A binder for this site had to cover exposed hydrocarbon while accommodating the charged groups right beside it. The target, an XRE family transcriptional regulator from Enhydrobacter aerosaccus, presented a largely helical surface where aliphatic side chains and a tyrosine sat among carboxylates and a lysine. Every structure and binding effect described here was computed, and none was measured.

Target sequence: MDMRKLVGRNVRRIRLKKGLTQEKLVDISGFSQQYISGLEQGNRNPTVVTVYEIANALGVSHLDLLRPPKRR

Starting antibody Fv: VH: QVQLVQSGAEVKKPGSSVKVSCKASGGTLSDYHVSWVRQAPGQGLEWMGGILPVVGRANYAQKFQGRVTITADESTSTAYMELSSLRSEDTAVYYCARALGIGSLLMMTLGVWGQGTLVTVSS VL: AIRMTQSPSSVSASVGDRVTITCRASQGIDSLVAWYQQKPGRAPKLLISTDGKLQSGVPSRFSGGGSGRGFTLTISSLQLEDFATYYCQQLRRRIWTFGQGTKVEIK

This is the structural model for those sequences.
């Protein structure tokens, strides 16, 4: 299991469920467009603090960003 | 209902520093964005910076970068703003304000305000 | 940094008048604007959050409009308690910038 891809998929899934574009998440979180795009693609290895900050911007628990897929 | 209670008014000499406190009662600051906003006499509101207390990450307006330090103490639900190298132009009422809530729409606006702290800088 | 320019700087009006305050951003901010009311000697009060939503306890005579770079706060029928200074604030990327304020005075 690649944790970077897992976090990226969760960020994207939750962002879309909340009706947010990547540009809007950039605006809310203060991270760059390049960082958010790379994070969602699984090309970034975020710190624990960064995972918390993204979850906070999305209005969810940081645990939701670390949740494994239900069935693989 | 959360209230923000700020420390009392201060009179300072030019060149000194001031540290203003902002304590939450009836709630927490921990995972809410907290901002500091000042207002010189007869002037408008000026955002100075803010902090997310649970992670301790602060950000500052460019004008104040290098002179302002914003911190928080989770154990006391208190945020602090310290402004150094004071000048007469720093005479203002200093407000702390907490975000309306957590998440996209709620974290973007300042819903709860402290009563303000007058800082007077004079010789 | 995004600058917010309010107009007018002040307006003299009578009870019952329709008052419109305009705020213009130096670049596009989508709908990321909030509006605050401040009475003398008091802390500011949030009136309208992003997307134009009125805060609890704010009378329906207040409304927000606009998107992109141009935004308005409208008071449809001015009341005595509405004489105050009003501020817009842009909220993009956790760098908050206030407009310079618009004072609404009794004529």
């Amino acid at each position: 299991m690649d944790m970077r891809k897992l976090v990226g998929r969760n960020v994207r899934r939750i962002r879309l469920k909340k009706g947010l574009t990547q540009e809007k998440l950039v605006d809310i979180s203060g991270f760059s467009q390049q960082y958010i795009s790379g994070l969602e693609q699984g090309n970034r290895n975020p710190t624990v603090v960064t995972v918390y900050e993204i979850a906070n911007a999305l209005g969810v628990s940081h645990l939701d960003l670390l949740r494994p897929p239900k069935r693989r | 209902q959360v209230q923000l209670v700020q420390s009392g008014a201060e009179v300072k000499k030019p060149g000194s520093s001031v540290k203003v406190s902002c304590k939450a009662s009836g709630g927490t600051l921990s995972d809410y964005h907290v901002s500091w906003v000042r207002q010189a006499p007869g002037q408008g509101l000026e955002w100075m910076g803010g902090i997310l207390p649970v992670v301790g990450r602060a950000n500052y307006a460019q004008k104040f970068q290098g002179r302002v330090t914003i911190t928080a103490d989770e154990s006391t639900s208190t945020a602090y703003m310290e402004l150094s190298s004071l000048r007469s132009e720093d005479t203002a009422v200093y407000y702390c304000a907490r975000a309306l809530g957590i998440g996209s729409l709620l974290m973007m606006t300042l819903g709860v305000w402290g009563q303000g702290t007058l800082v007077t800088v004079s010789s | 940094a995004i600058r917010m320019t309010q107009s007018p700087s002040s307006v003299s009006a009578s009870v019952g008048d329709r008052v419109t305050i305009t705020c213009r951003a130096s670049q596009g901010i989508d709908s990321l604007v909030a509006w605050y009311q401040q009475k003398p000697g008091r802390a500011p009060k949030l009136l309208i959050s992003t997307d134009g939503k009125l805060q609890s306890g704010v009378p329906s005579r207040f409304s927000g409009g606009g998107s992109g770079r141009g935004f308005t706060l409208t008071i449809s029928s001015l009341q005595l308690e509405d004489f105050a200074t009003y501020y817009c604030q842009q909220l993009r990327r956790r760098i908050w910038t206030f407009g310079q304020g618009t004072k609404v005075e009794i004529k």

Numbering runs sequentially along each chain. HC and LC mark the antibody's heavy and light chains, and residues without a prefix belong to the target.

At the start, CDR-H2 lay against V49, Y52 and E53, while CDR-H3 made backbone hydrogen bonds with N56 and A57. The light chain formed salt bridges with E23, K24 and D27. Each variant was built on the incumbent, the best design so far, and compared with it.

The first variant, HC V55Q + HC M107H, ranked worse. The valine, in CDR-H2, had rested on V49, Y52 and E53, and the methionine, in CDR-H3, on A57. Polar replacements may have suited these nonpolar contacts poorly, but no reliable pose emerged, and neither substitution could be blamed alone.

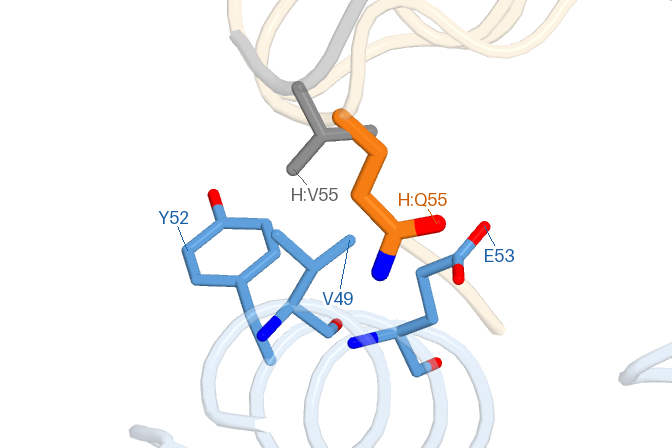
HC V55Q is laid onto the earlier pose, with the old side chain gray, the new one orange, and target V49, Y52 and E53 blue. Only one of the repeated predictions is pictured each time, with dashes for its possible hydrogen bonds; the description keeps to bonds found in a majority of the models.

HC M108E was predicted to diminish binding. This CDR-H3 methionine had leaned on I28. The new complex was uncertain, but a carboxylate would plausibly pay to shed water beside an isoleucine, which offers no compensating charge.

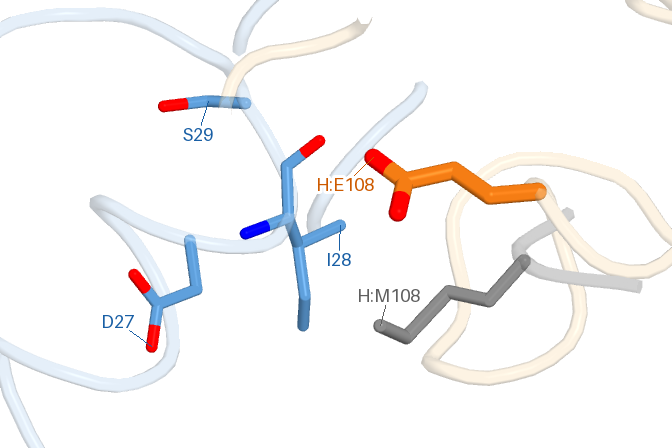
HC M108E is shown near target D27, I28 and S29.

HC G103P was inferior by the score. The glycine had joined CDR-H3 to N56 through a hydrogen bond between backbones. Proline lacks an amide hydrogen and restricts the chain, and either could have disturbed that pairing, though the variant could not be placed with confidence.

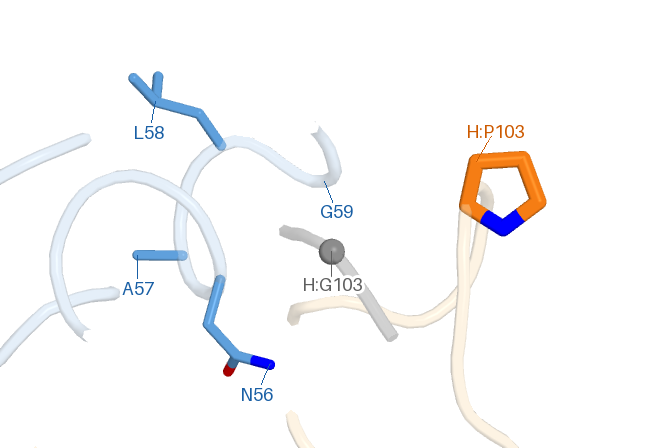
HC G103P is overlaid on the earlier pose beside target N56, A57, L58 and G59.

With HC V55Y, affinity was expected to fall. Compact valine had nestled against V49, Y52 and E53, where an aromatic ring may have been too large. No dependable pose was available to check this.

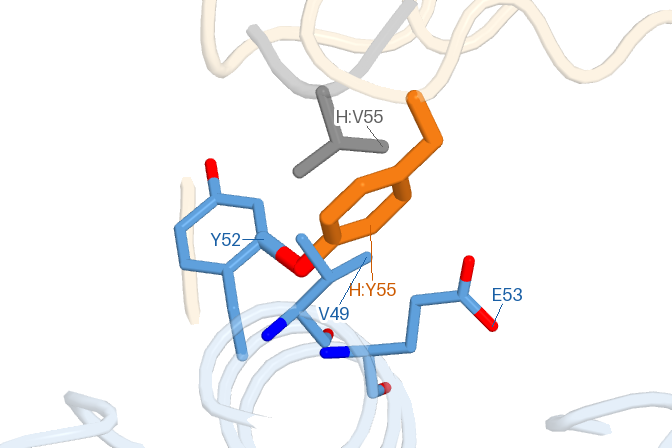
HC V55Y appears with target V49, Y52 and E53.

HC V54F + LC R94L ranked below the incumbent. The valine had touched Y52, while the CDR-L3 arginine had lain on S29 and hydrogen-bonded to the I28 backbone. Leucine's side chain cannot make such a bond, and phenylalanine adds rigid bulk, but the uncertain model left the cause open.

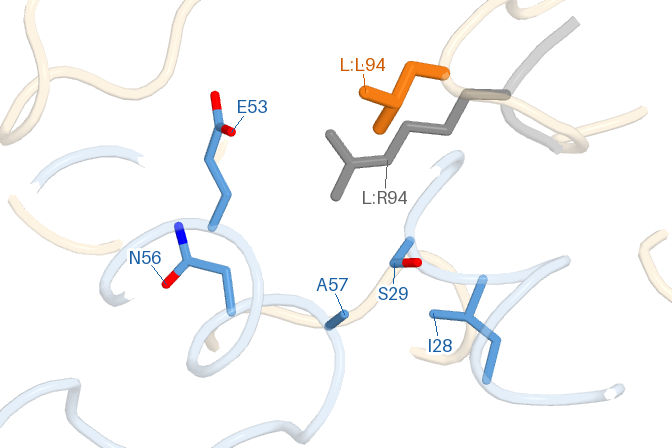
LC R94L is drawn with target I28, S29, E53, N56 and A57.

HC V54M was predicted to boost binding and became the incumbent. Like valine, methionine packed against Y52, and its longer, flexible chain may have fitted the ring better. Elsewhere, HC I102 gained contact with G59 and HC R57 stopped packing against E53, so the benefit need not have been local.

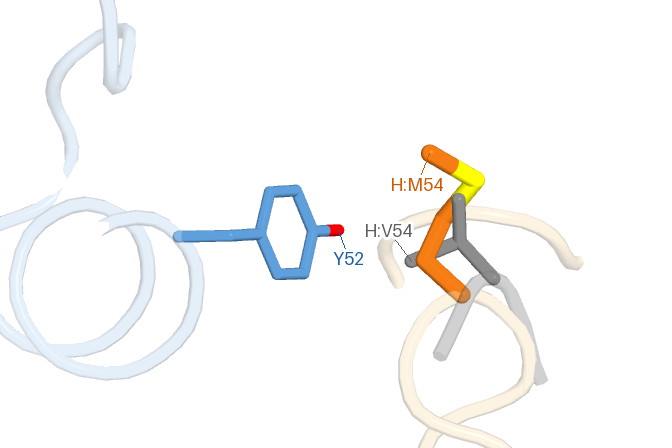
HC V54M is shown beside target Y52.

HC V55L ranked far worse. Leucine kept the hydrocarbon character of the valine that had met V49, Y52 and E53, but it is longer and branches farther from the backbone. Shape therefore seemed important here, although no trustworthy pose showed how.

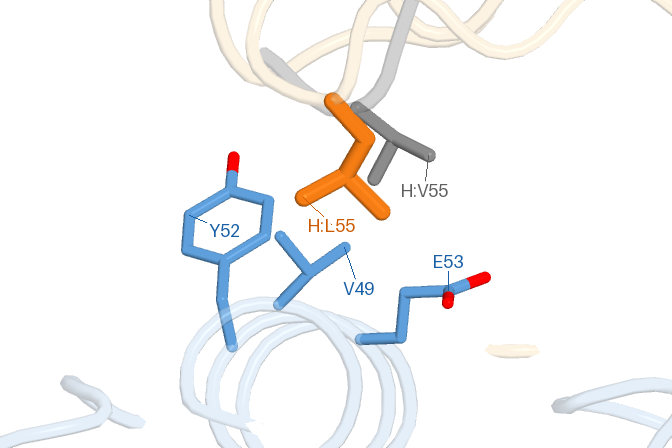
HC V55L is superimposed on the earlier pose with target V49, Y52 and E53.

HC V55K was expected to reduce affinity sharply. Lysine could in principle have paired with E53, one of the valine's neighbors, but its placement was unresolved. Glutamine, tyrosine, leucine and lysine had now all lost, suggesting a preference for a short, beta-branched side chain.

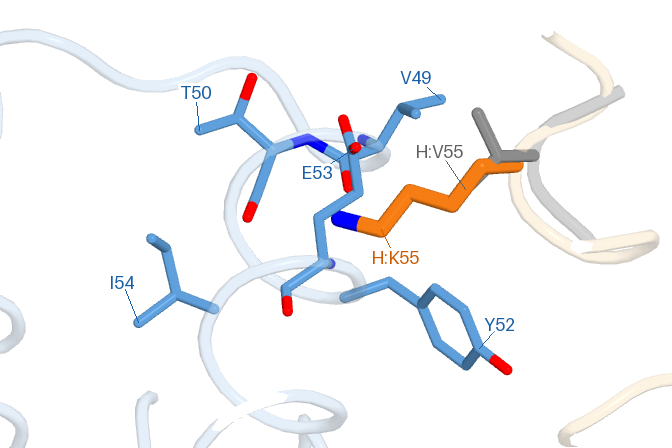
HC V55K is laid onto the earlier pose among target V49, T50, Y52, E53 and I54.

HC S104A + LC R94K was far superior by the score, and both substitutions were kept. In CDR-H3, alanine preserved the backbone hydrogen bond to A57 and added packing against I28. Lysine stayed on S29 but lacked the arginine's hydrogen bond, by then to the S29 backbone, and its salt bridge with E53. Removing a hydroxyl beside I28 was a plausible source of the gain, but neither change was tested alone.

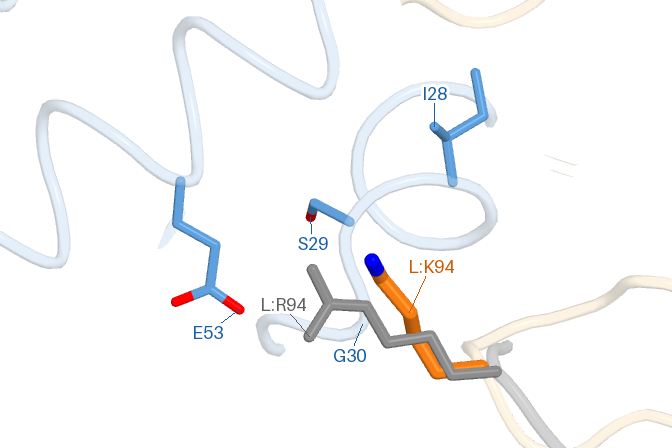
LC R94K appears with target I28, S29, G30 and E53.

LC I29T + LC S31T, both in CDR-L1, ranked better and were carried forward. LC I29 had made no lasting target contact, whereas its replacement grazed E23 and K24. LC T31 only brushed K24, to which the serine had hydrogen-bonded. These faint contacts hardly explained the gain, though LC R93 acquired a backbone hydrogen bond to D27, perhaps because the loops settled differently.

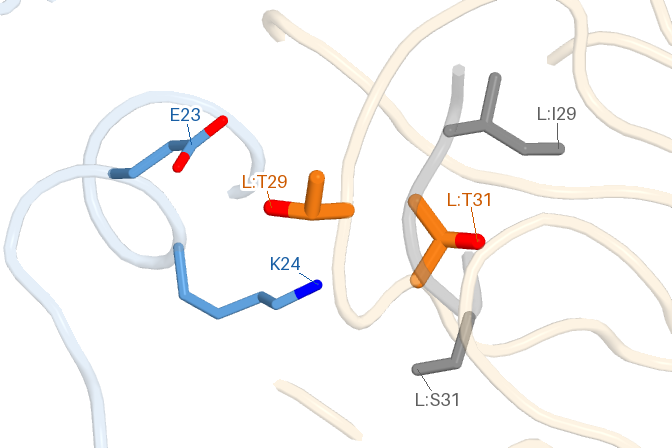
LC I29T + LC S31T are shown near target E23 and K24.

HC D31F + HC L52R was predicted to diminish binding greatly. The CDR-H1 aspartate had hydrogen-bonded to Y52 and made a backbone hydrogen bond with N56, while the CDR-H2 leucine had packed against both. Swapping a polar partner for a ring, and a hydrocarbon for a charge, may have mismatched both contacts, but the resulting geometry was uncertain.

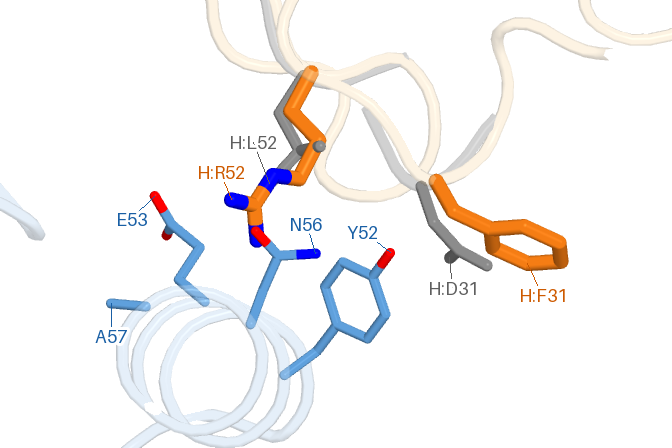
HC D31F + HC L52R are overlaid on the earlier pose with target Y52, E53, N56 and A57.

By the score, HC G103R + LC L32T was far inferior. The glycine's backbone bond to N56 disappeared, as did the leucine's marginal contact with K24, and neither new residue engaged the target steadily. HC M107 picked up N56, but HC I102 left N56 and G59, and HC A104 left I28. That pattern suggested a displaced CDR-H3, although the light-chain change could have contributed.

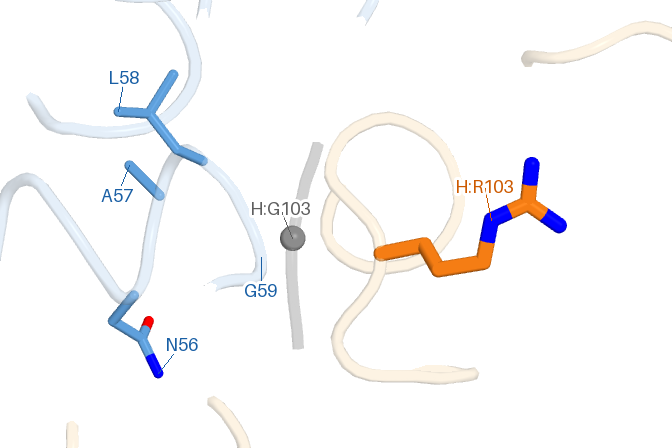
HC G103R is drawn beside target N56, A57, L58 and G59.

HC I102P + HC G103L ranked much worse. Isoleucine had covered N56 and G59, but proline only skimmed N56. Leucine gave up the glycine's backbone bond and scarcely reached G59. HC A104 also lost both I28 and its bond to A57, and HC D31 lost its bond to Y52. The loop probably needed a conformation that glycine allowed and this pair did not.

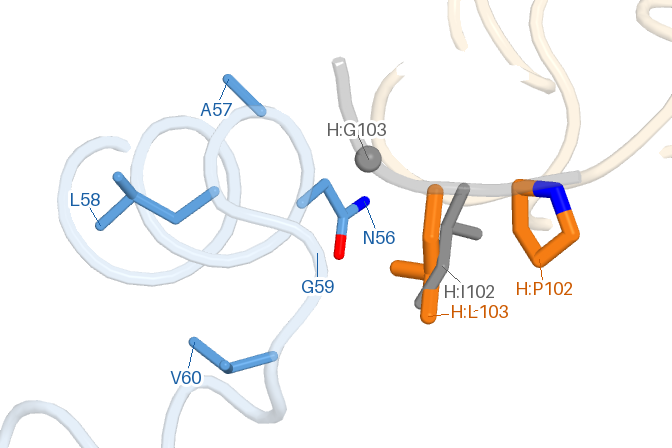
HC I102P + HC G103L appear with the target stretch from N56 to V60.

HC R57Y + HC A104R was expected to reduce affinity substantially. Tyrosine could not reproduce the CDR-H2 arginine's salt bridge with E53, and a long cation replaced an alanine that by now sat against L20 and I28. Either could have been costly, and there was no credible pose to distinguish them.

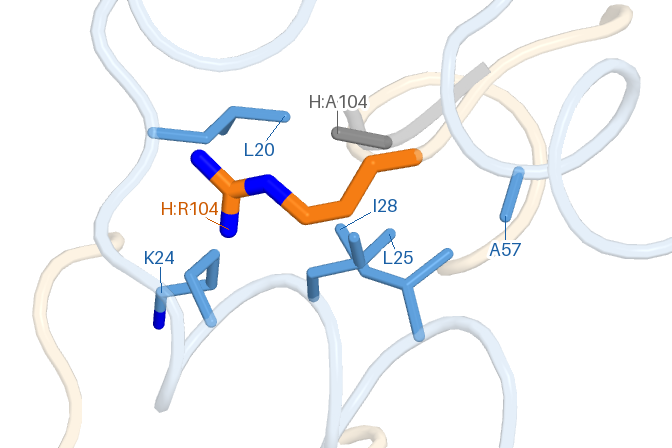
HC A104R is placed on the earlier pose among target L20, K24, L25, I28 and A57.

For HC D31K + HC A104I, predicted binding was greatly diminished. Isoleucine retained the alanine's contacts with L20, I28 and A57 and even added K24. Lysine kept the backbone bond to N56 but lost the aspartate's hydrogen bond to Y52, and HC L52 also came away from that ring. Losses around Y52 may have outweighed the extra packing, or the isoleucine may itself have strained the fit.

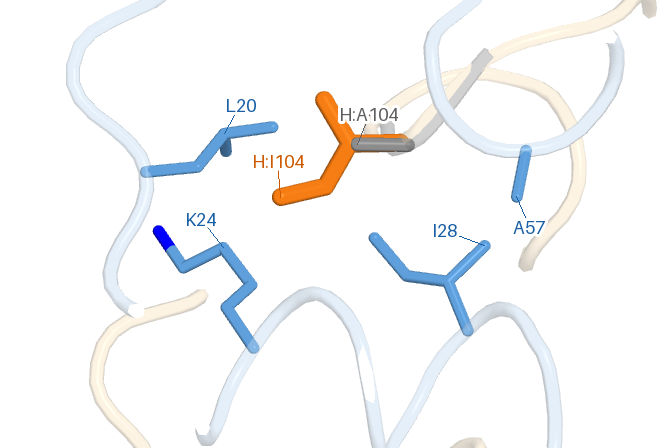
HC A104I is shown with target L20, K24, I28 and A57.

LC L91F + LC K94R ranked about the same, so the incumbent stayed. Phenylalanine packed against I28, where leucine had only grazed D27 and I28. Arginine kept the lysine's packing on S29 and G30 and bonded to the S29 backbone, but lacked the D27 backbone bond and E53 salt bridge that lysine had by then acquired. HC I102 lost G59, and HC A104 lost L20 and I28. Gains and losses apparently cancelled.

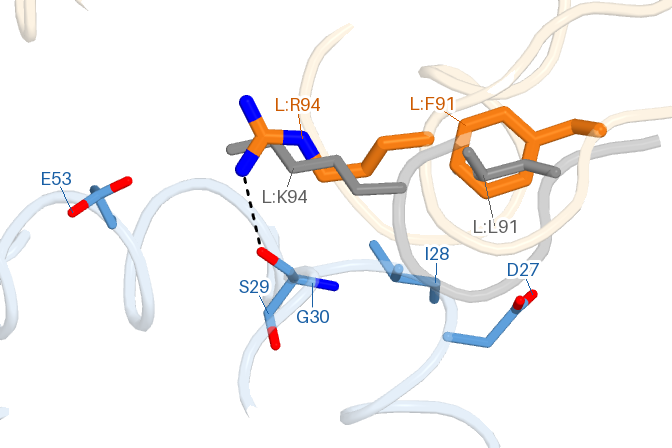
LC L91F + LC K94R are drawn with target D27, I28, S29, G30 and E53.

The best design overall carried HC V54M + HC S104A + LC I29T + LC S31T + LC R94K. It ranked far better than the start, and its interface was predicted with confidence.

Final sequences: VH: QVQLVQSGAEVKKPGSSVKVSCKASGGTLSDYHVSWVRQAPGQGLEWMGGILPMVGRANYAQKFQGRVTITADESTSTAYMELSSLRSEDTAVYYCARALGIGALLMMTLGVWGQGTLVTVSS VL: AIRMTQSPSSVSASVGDRVTITCRASQGTDTLVAWYQQKPGRAPKLLISTDGKLQSGVPSRFSGGGSGRGFTLTISSLQLEDFATYYCQQLRRKIWTFGQGTKVEIK

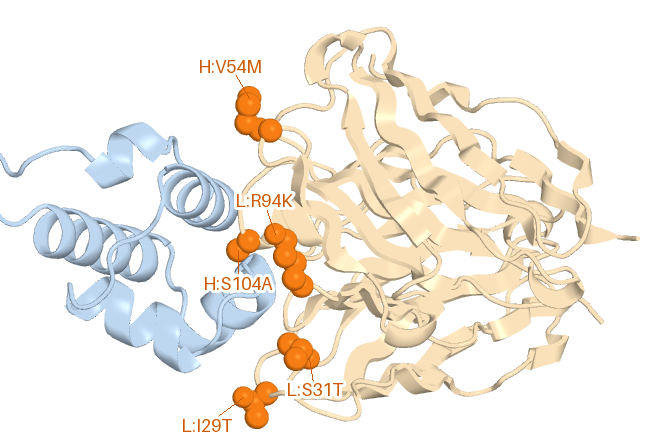
The whole final complex is shown with the target pale blue, the binder pale orange, and side chains that differ from the start as orange spheres.

Taken together, the predictions favored close fit over added bulk. Around Y52, they favored a hydrogen-bonding side chain at HC D31, aliphatic packing from HC L52, and flexible methionine at HC 54. HC V55 supplied a compact, branched contact with V49, Y52 and E53, and outranked every replacement tried. In CDR-H3, the preferred arrangement had HC G103 and HC A104 pairing backbones with N56 and A57, the alanine's methyl against L20 and I28, HC I102 on N56 and G59, and HC M107 on I28. Positive side chains met the target's acids, with LC R92 at E23 and D27, and HC R57 and LC K94 at E53, while LC R93 and LC K94 made backbone bonds to D27.

The predictions argued most directly against larger side chains at HC 55, proline at HC 103, and an acid at HC 108. More tentatively, because those changes came in pairs, they also argued against bulk at HC 103 and HC 104, and against giving up the polar partners of Y52 and E53.